Substitutions in a minibinder against Chlamydia inorganic pyrophosphatase

The target is inorganic pyrophosphatase from Chlamydia trachomatis serovar L2: MSKTPLSIAHPWHGPVLTRDDYESLCCYIEITPADSVKFELDKETGILKVDRPQKFSNFCPCLYGLLPKTYCGDLSGEYSGQQSNRENIKGDGDPLDICVLTEKNITQGNILLQARPIGGIRILDSEEADDKIIAVLEDDLVYGNIEDISECPGTVLDMIQHYFLTYKATPESLIQAKPAKIEIVGLYGKKEAQKVIRLAHEDYCNLFM

The starting minibinder has 71 residues: SNHEGAATLEELRQMLKNERAARAKFTKKYQEALADGKATDNFKWILKPTLERIAEFIAFLEALIAEREAE

Structure prediction before any mutation:
Amino acid sequence: MSKTPLSIAHPWHGPVLTRDDYESLCCYIEITPADSVKFELDKETGILKVDRPQKFSNFCPCLYGLLPKTYCGDLSGEYSGQQSNRENIKGDGDPLDICVLTEKNITQGNILLQARPIGGIRILDSEEADDKIIAVLEDDLVYGNIEDISECPGTVLDMIQHYFLTYKATPESLIQAKPAKIEIVGLYGKKEAQKVIRLAHEDYCNLFM
Amino acid sequence: SNHEGAATLEELRQMLKNERAARAKFTKKYQEALADGKATDNFKWILKPTLERIAEFIAFLEALIAEREAE
């Protein structure tokens, strides 16, 4: 008889993050540009759930999700603080976020894909590190030859930055509570992104392994 | 009215200023892409909805600011 059946493939815990020293990544996609609802992985169950802000504020200009086997904890927070010249920066306690660029009209979330990191956005959200890794879909016809964020079309990067500066400013949040204090510290290239991913994977291993 | 914990009028005005700047920037890029004939379908696919979202947010901010100024 086979040994114990494995648990369902939890998108955060199950997939292998990288097999080539962070040259390519397994990415779990929660949201596509076609989605009018913000979805997020339920960390407890591993099932995609509806998140609530209002629909008009939820359009994301890229494939968006998380990197399996990553966690923004103490190492991620300390590094972000060092790179931002800030003290007491914590990780936000979530998997590291990934933005995947593609020319294809992928309209279905809850999928895995392979993407190559090209850089990232250093974000502080209320004194928590909230980096967004930027990657290109492997073998993509438009973005597939980009090696570093410096080669990426500026308008695409500007739309992504605008999304993350505004996505929490929903009508409900502005009427009932102060909006989150979100600051983009800057953009960084491929090598820095790989460093950030390694630290988040180490944070994950420290917490779960 | 009692808006404790809500965004302040100054914060709302700053958000509106930022969104108007974003509208101007992305409108220019959209018009350039249409005129150039080189924009990919994917580029139009994400840029047009981005402008629509910005327009909705600007309208909301303007209405909320007007409401707060009338209080």

The binder's two helices and N-terminal loop face a site comprising the target's helical stretch from Thr155 to Thr166, loops bearing Pro33, Phe56, Phe59 and Glu103, and a nonpolar patch around Pro171, Leu174 and Ile175. All structures and binding effects here are model predictions, and experiments might show otherwise. Each step alters the template, the best design so far, and is compared with it.

1. In the binder, Ala6 touches target Ile175, while Phe57 and Phe60 on helix 2 cover target Leu174 and its surroundings. Should we expect A6E, F57E and F60V together to boost binding? Prediction: No, expect a steep decline. The binder cannot be placed reliably on the target. Trading aromatic rings for a charge and a small side chain probably spoils nonpolar packing, though no single substitution can be blamed.

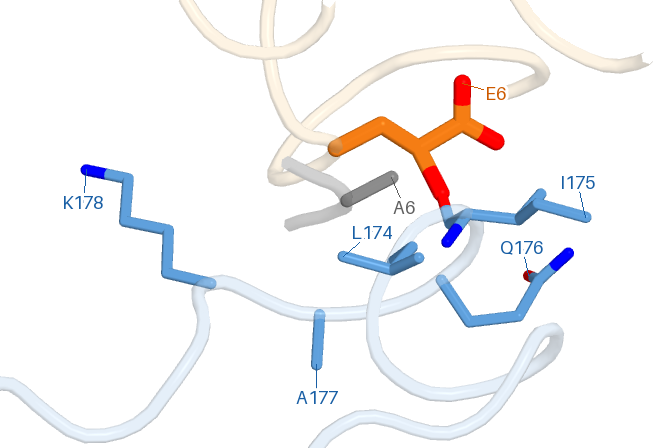
A6E is shown with the old side chain in gray, the new in orange, and target residues Leu174 to Lys178 in blue. The close-ups each come from a single predicted structure, whose polar contacts are dashed; the text counts only contacts that most of the models share.

2. Binder Phe60 lies against target Pro171, Leu174 and Ile175. Is F60W an improvement on the template? Prediction: Yes, a slight improvement, and it is carried forward. Tryptophan keeps those partners and reaches target Phe56, so its broader ring may cover the patch more fully.

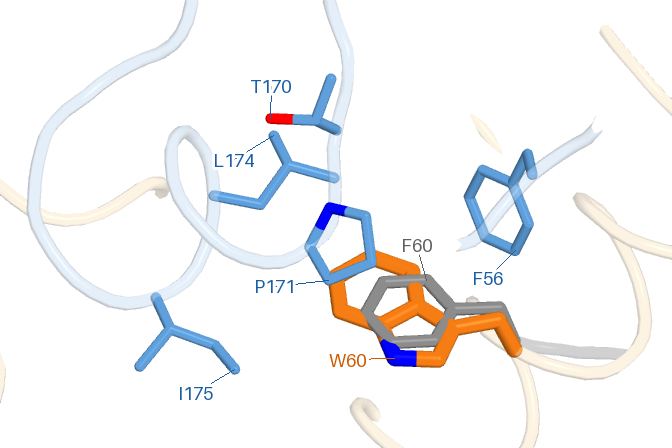
F60W is shown with target Phe56, Pro171, Leu174 and Ile175.

3. Ile46, on binder helix 2, sits among target Pro33, Phe59, Pro61 and Met159. What happens to binding if we go with I46V? Prediction: It gets much weaker. Valine, one carbon smaller, no longer reaches Pro33, and nearby binder Asn42 and Phe43 also lose contacts. The likely cause is an underfilled hydrophobic pocket.

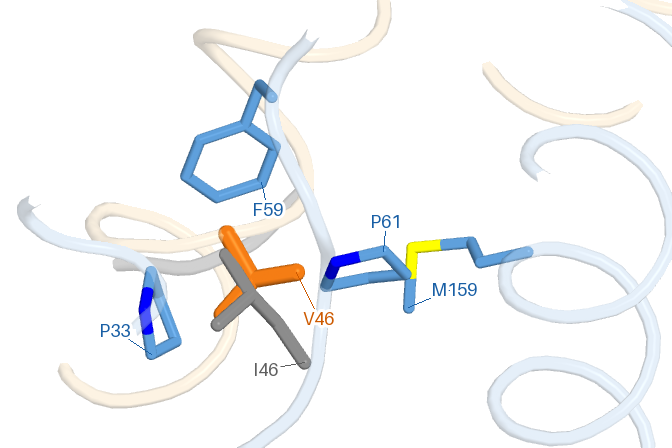
I46V is shown with target Pro33, Phe59, Pro61 and Met159.

4. Arg53, on binder helix 2, rests against target Phe59 and Tyr163 and hydrogen-bonds to Thr166. Should R53H strengthen binding? Prediction: No, expect a decline. Histidine bonds to target Ser57 and Asn58 instead, and the binder's N-terminal loop loses backbone hydrogen bonds. Histidine seems too short to reach arginine's partners.

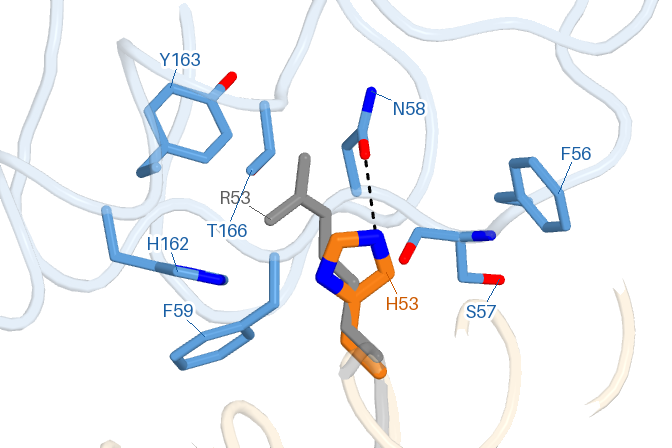
R53H is shown with target Ser57, Asn58, Phe59, Tyr163 and Thr166.

5. Binder Phe26, on helix 1, meets the target helix around Met159; binder Trp45 touches the target's Pro33 and Asn105 loops; and binder Trp60 covers the nonpolar patch. Would F26H, W45I and W60V improve on the template? Prediction: No, a large setback. No dependable bound arrangement emerges. Losing so much aromatic surface is a plausible cause, but the three effects cannot be separated.

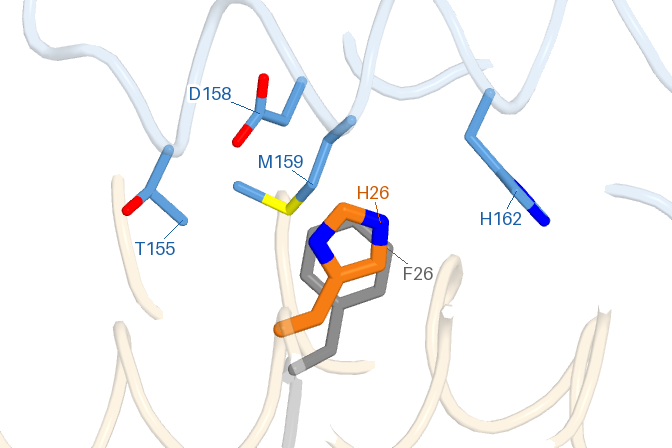
F26H is shown with target Thr155, Asp158, Met159 and His162.

6. Return to binder Arg53, which spans target Phe59, Tyr163 and Thr166. What happens with R53N? Prediction: Binding gets weaker. Asparagine touches target Phe56 and hydrogen-bonds to Asn58, giving up the original partners. As with histidine, a new hydrogen bond apparently cannot make up for arginine's reach and its packing against aromatic rings.

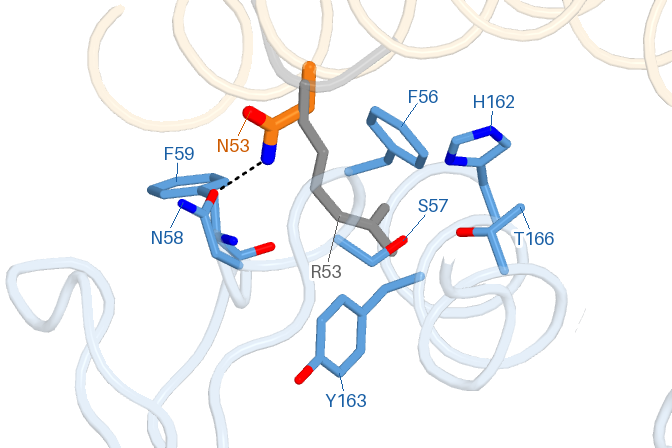
R53N is shown with target Phe56, Asn58, Phe59, Tyr163 and Thr166.

7. Along binder helix 2, Ile46 occupies the pocket by target Pro33, Glu56 grazes target Phe56 and Ser57, and Leu64 has no lasting partner. Should we expect a boost from I46L, E56Q and L64Y? Prediction: Yes, a boost is likely, and all three enter the template. Leucine keeps the pocket contacts, glutamine settles against target Phe56, and tyrosine reaches target Ile175. Wider coverage of nonpolar surface may explain the gain, although no substitution is tested alone.

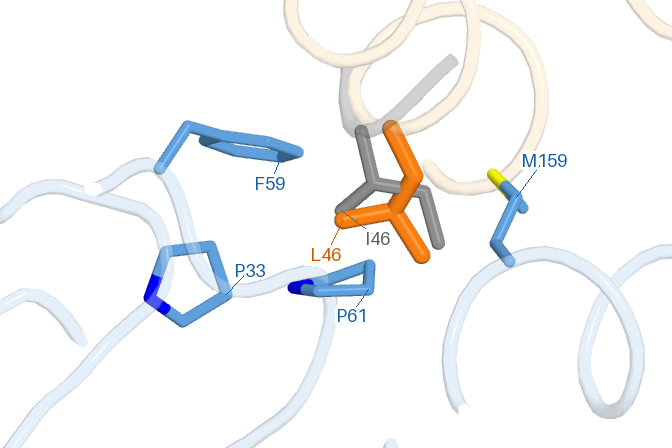
I46L is shown with target Pro33, Phe59, Pro61 and Met159.

8. Ala6, in the binder's loop, touches target Ile175 and makes a backbone hydrogen bond to Lys178, while binder Leu46 fills the pocket. Is A6M with L46F an improvement? Prediction: No, a step backward. Both positions keep their partners, but binder Ala7 loses its packing and backbone bond with target Leu174. Either bulkier side chain could be nudging the binder out of place; the contacts do not say which.

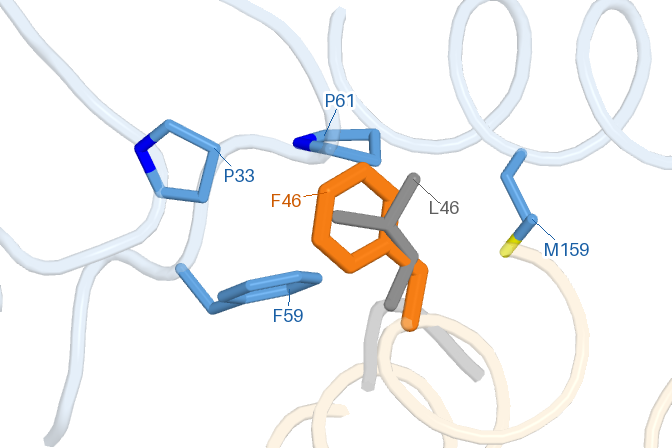
L46F is shown with target Pro33, Phe59, Pro61 and Met159.

9. On binder helix 2, Thr50 touches target Met159 and Ile54 touches target His162. What happens if we choose T50M and I54T? Prediction: Binding weakens. Methionine adds target Pro61, but threonine scarcely reaches His162, and binder Leu46 loses Met159. Crowding at position 50, lost packing at 54, or both could be responsible.

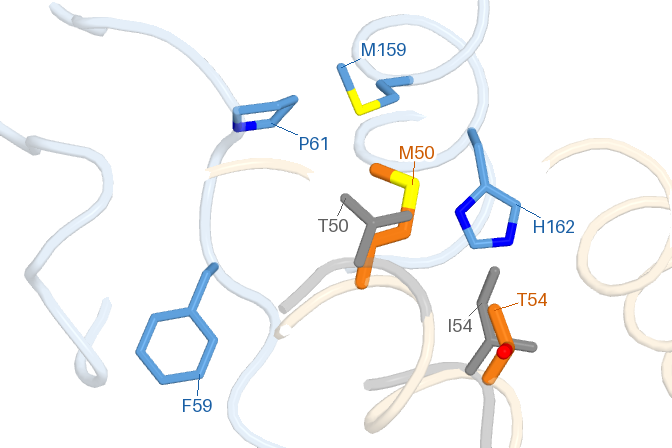
T50M and I54T are shown with target Phe59, Pro61, Met159 and His162.

10. Glu11, on binder helix 1, touches target Pro179, and binder Trp60 covers target Phe56, Pro171, Leu174 and Ile175. Should E11W with W60L boost binding? Prediction: No, expect a decline. The new tryptophan adds target Leu174 and Ala177, but leucine meets only target Lys55 and Phe56, and the binder's N-terminal loop loses backbone bonds. Leucine may leave the patch exposed, or Trp11 may displace the loop.

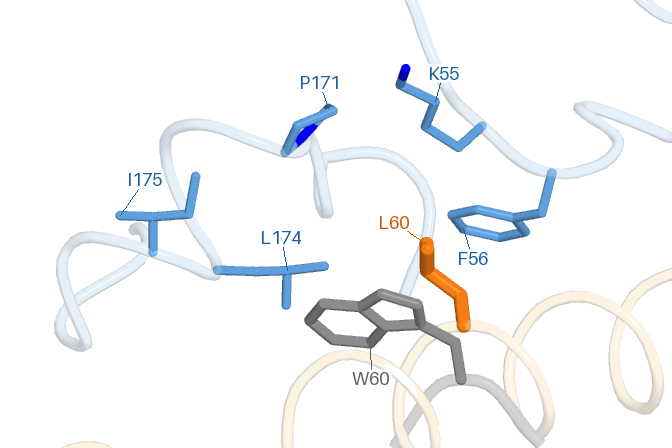
W60L is shown with target Lys55, Phe56, Pro171, Leu174 and Ile175.

11. Asn42, early in binder helix 2, touches target Glu103 and hydrogen-bonds to the backbone of Thr102. Does N42M improve on the template? Prediction: No, they are roughly equal, so the template stands. Methionine lies against target Thr102, Glu103 and Tyr143, and this packing perhaps offsets the lost hydrogen bond.

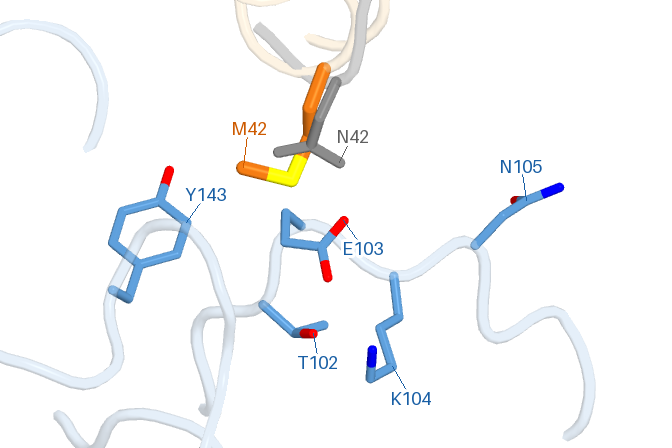
N42M is shown with target Thr102, Glu103 and Tyr143.

12. Met15, on binder helix 1, rests on target Leu174 and Pro179. What does M15I do to binding? Prediction: Very little; it is roughly unchanged, and methionine stays. Isoleucine touches the same partners, suggesting that either hydrophobic shape serves here.

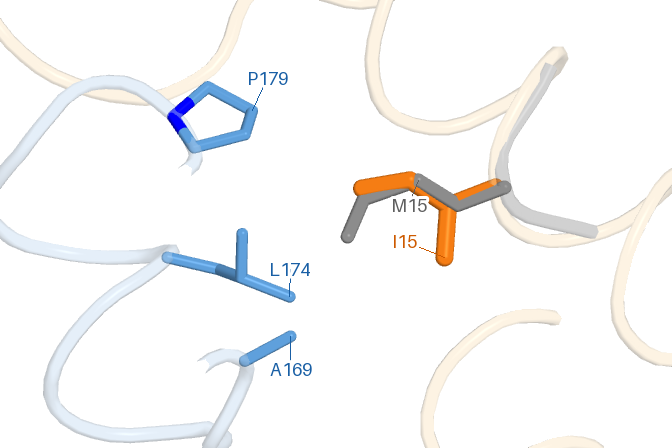
M15I is shown with target Ala169, Leu174 and Pro179.

13. Binder Phe26 lies against target Asp158, Met159 and His162. Should we expect F26Y to boost binding? Prediction: No, expect a sharp decline. Tyrosine hydrogen-bonds to the backbone of Asp158 and Met159 and touches target Thr155, but loses His162. Farther away, binder Ala7 and Glu11 lose target Pro179. Accommodating the hydroxyl may shift the binder, and stripping water from it may cost more than the new bonds return.

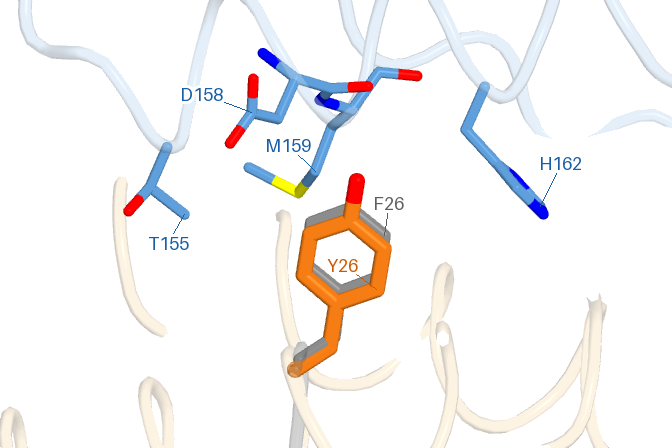
F26Y is shown with target Thr155, Asp158, Met159 and His162.

14. Consider again binder Glu11, beside target Pro179, and binder Trp60, over the nonpolar patch. Would E11W with W60I be an improvement? Prediction: No, a step backward. Trp11 touches target Leu174 and Pro179, while isoleucine meets target Lys55, Phe56 and Pro171 but misses Leu174 and Ile175. The binder's loop again loses backbone bonds. Because step 10 shares E11W, the cause could be bulk at position 11, a smaller residue at 60, or both.

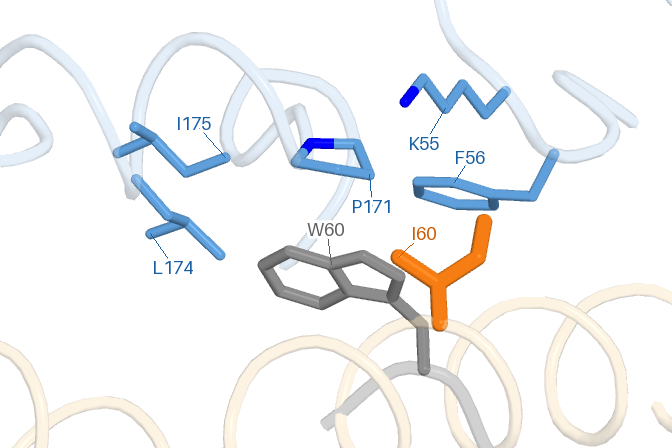
W60I is shown with target Lys55, Phe56, Pro171, Leu174 and Ile175.

15. Binder Asn42 contacts target Thr102 and Glu103, and Pro49, within binder helix 2, touches target Phe59. What happens if we go with N42M and P49G? Prediction: Binding improves, and both are kept. Methionine meets target Glu103 and Asn105, while glycine only brushes Phe59. Binder Trp45 gains contact with target Pro33 and Ala34, and binder Gln56 bonds to the backbone of target Ser57. Since N42M alone changes little, the gain points to P49G, by itself or with methionine. Removing a rigid proline may let the helix settle more comfortably.

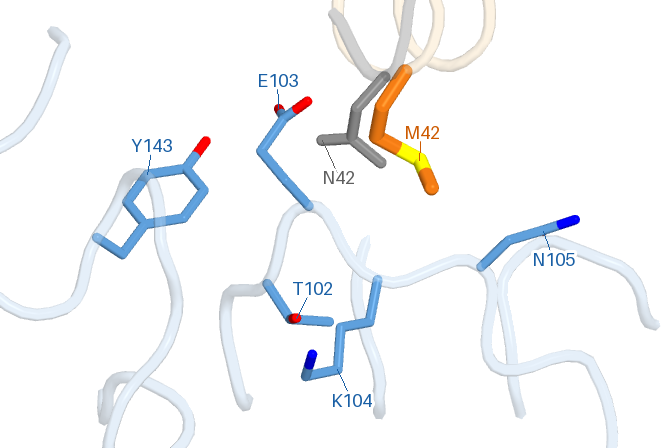
N42M is shown with target Thr102, Glu103 and Asn105.

The best design overall comes from step 15. It carries N42M, I46L, P49G, E56Q, F60W and L64Y, and is predicted to bind far better than the start, with a confidently modelled interface.

Its sequence is: SNHEGAATLEELRQMLKNERAARAKFTKKYQEALADGKATDMFKWLLKGTLERIAQFIAWLEAYIAEREAE

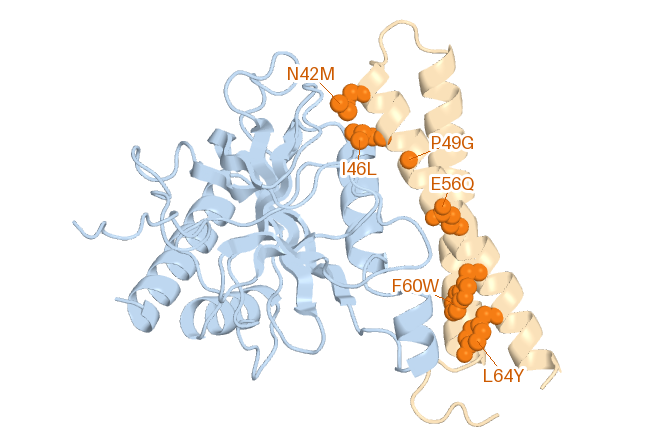
The final complex is shown with the target pale blue, the binder pale orange, and side chains that differ from the start as orange spheres.

What, then, does this target want from a binder? The predictions favor phenylalanine at binder position 26 against target Met159 and His162, leucine or isoleucine at 46 beside target Pro33 and Pro61, and a long arginine at 53 reaching target Tyr163 and Thr166. Over the target's nonpolar patch they favor a large aromatic at 60, with tryptophan slightly ahead of phenylalanine. Binder Phe57, Gln56 and Tyr64 have support only from combined substitutions, as does glycine over proline at 49, tested alongside Met42. Position 15 accepts methionine or isoleucine.

The predictions disfavor valine at 46, an added hydroxyl at 26, shorter polar residues at 53, and removing several interface aromatics at once. They also suggest preserving the backbone hydrogen bonds between the binder's N-terminal loop and target Leu174 to Lys178, since several variants with weaker predicted binding lose some of them while gaining contacts elsewhere.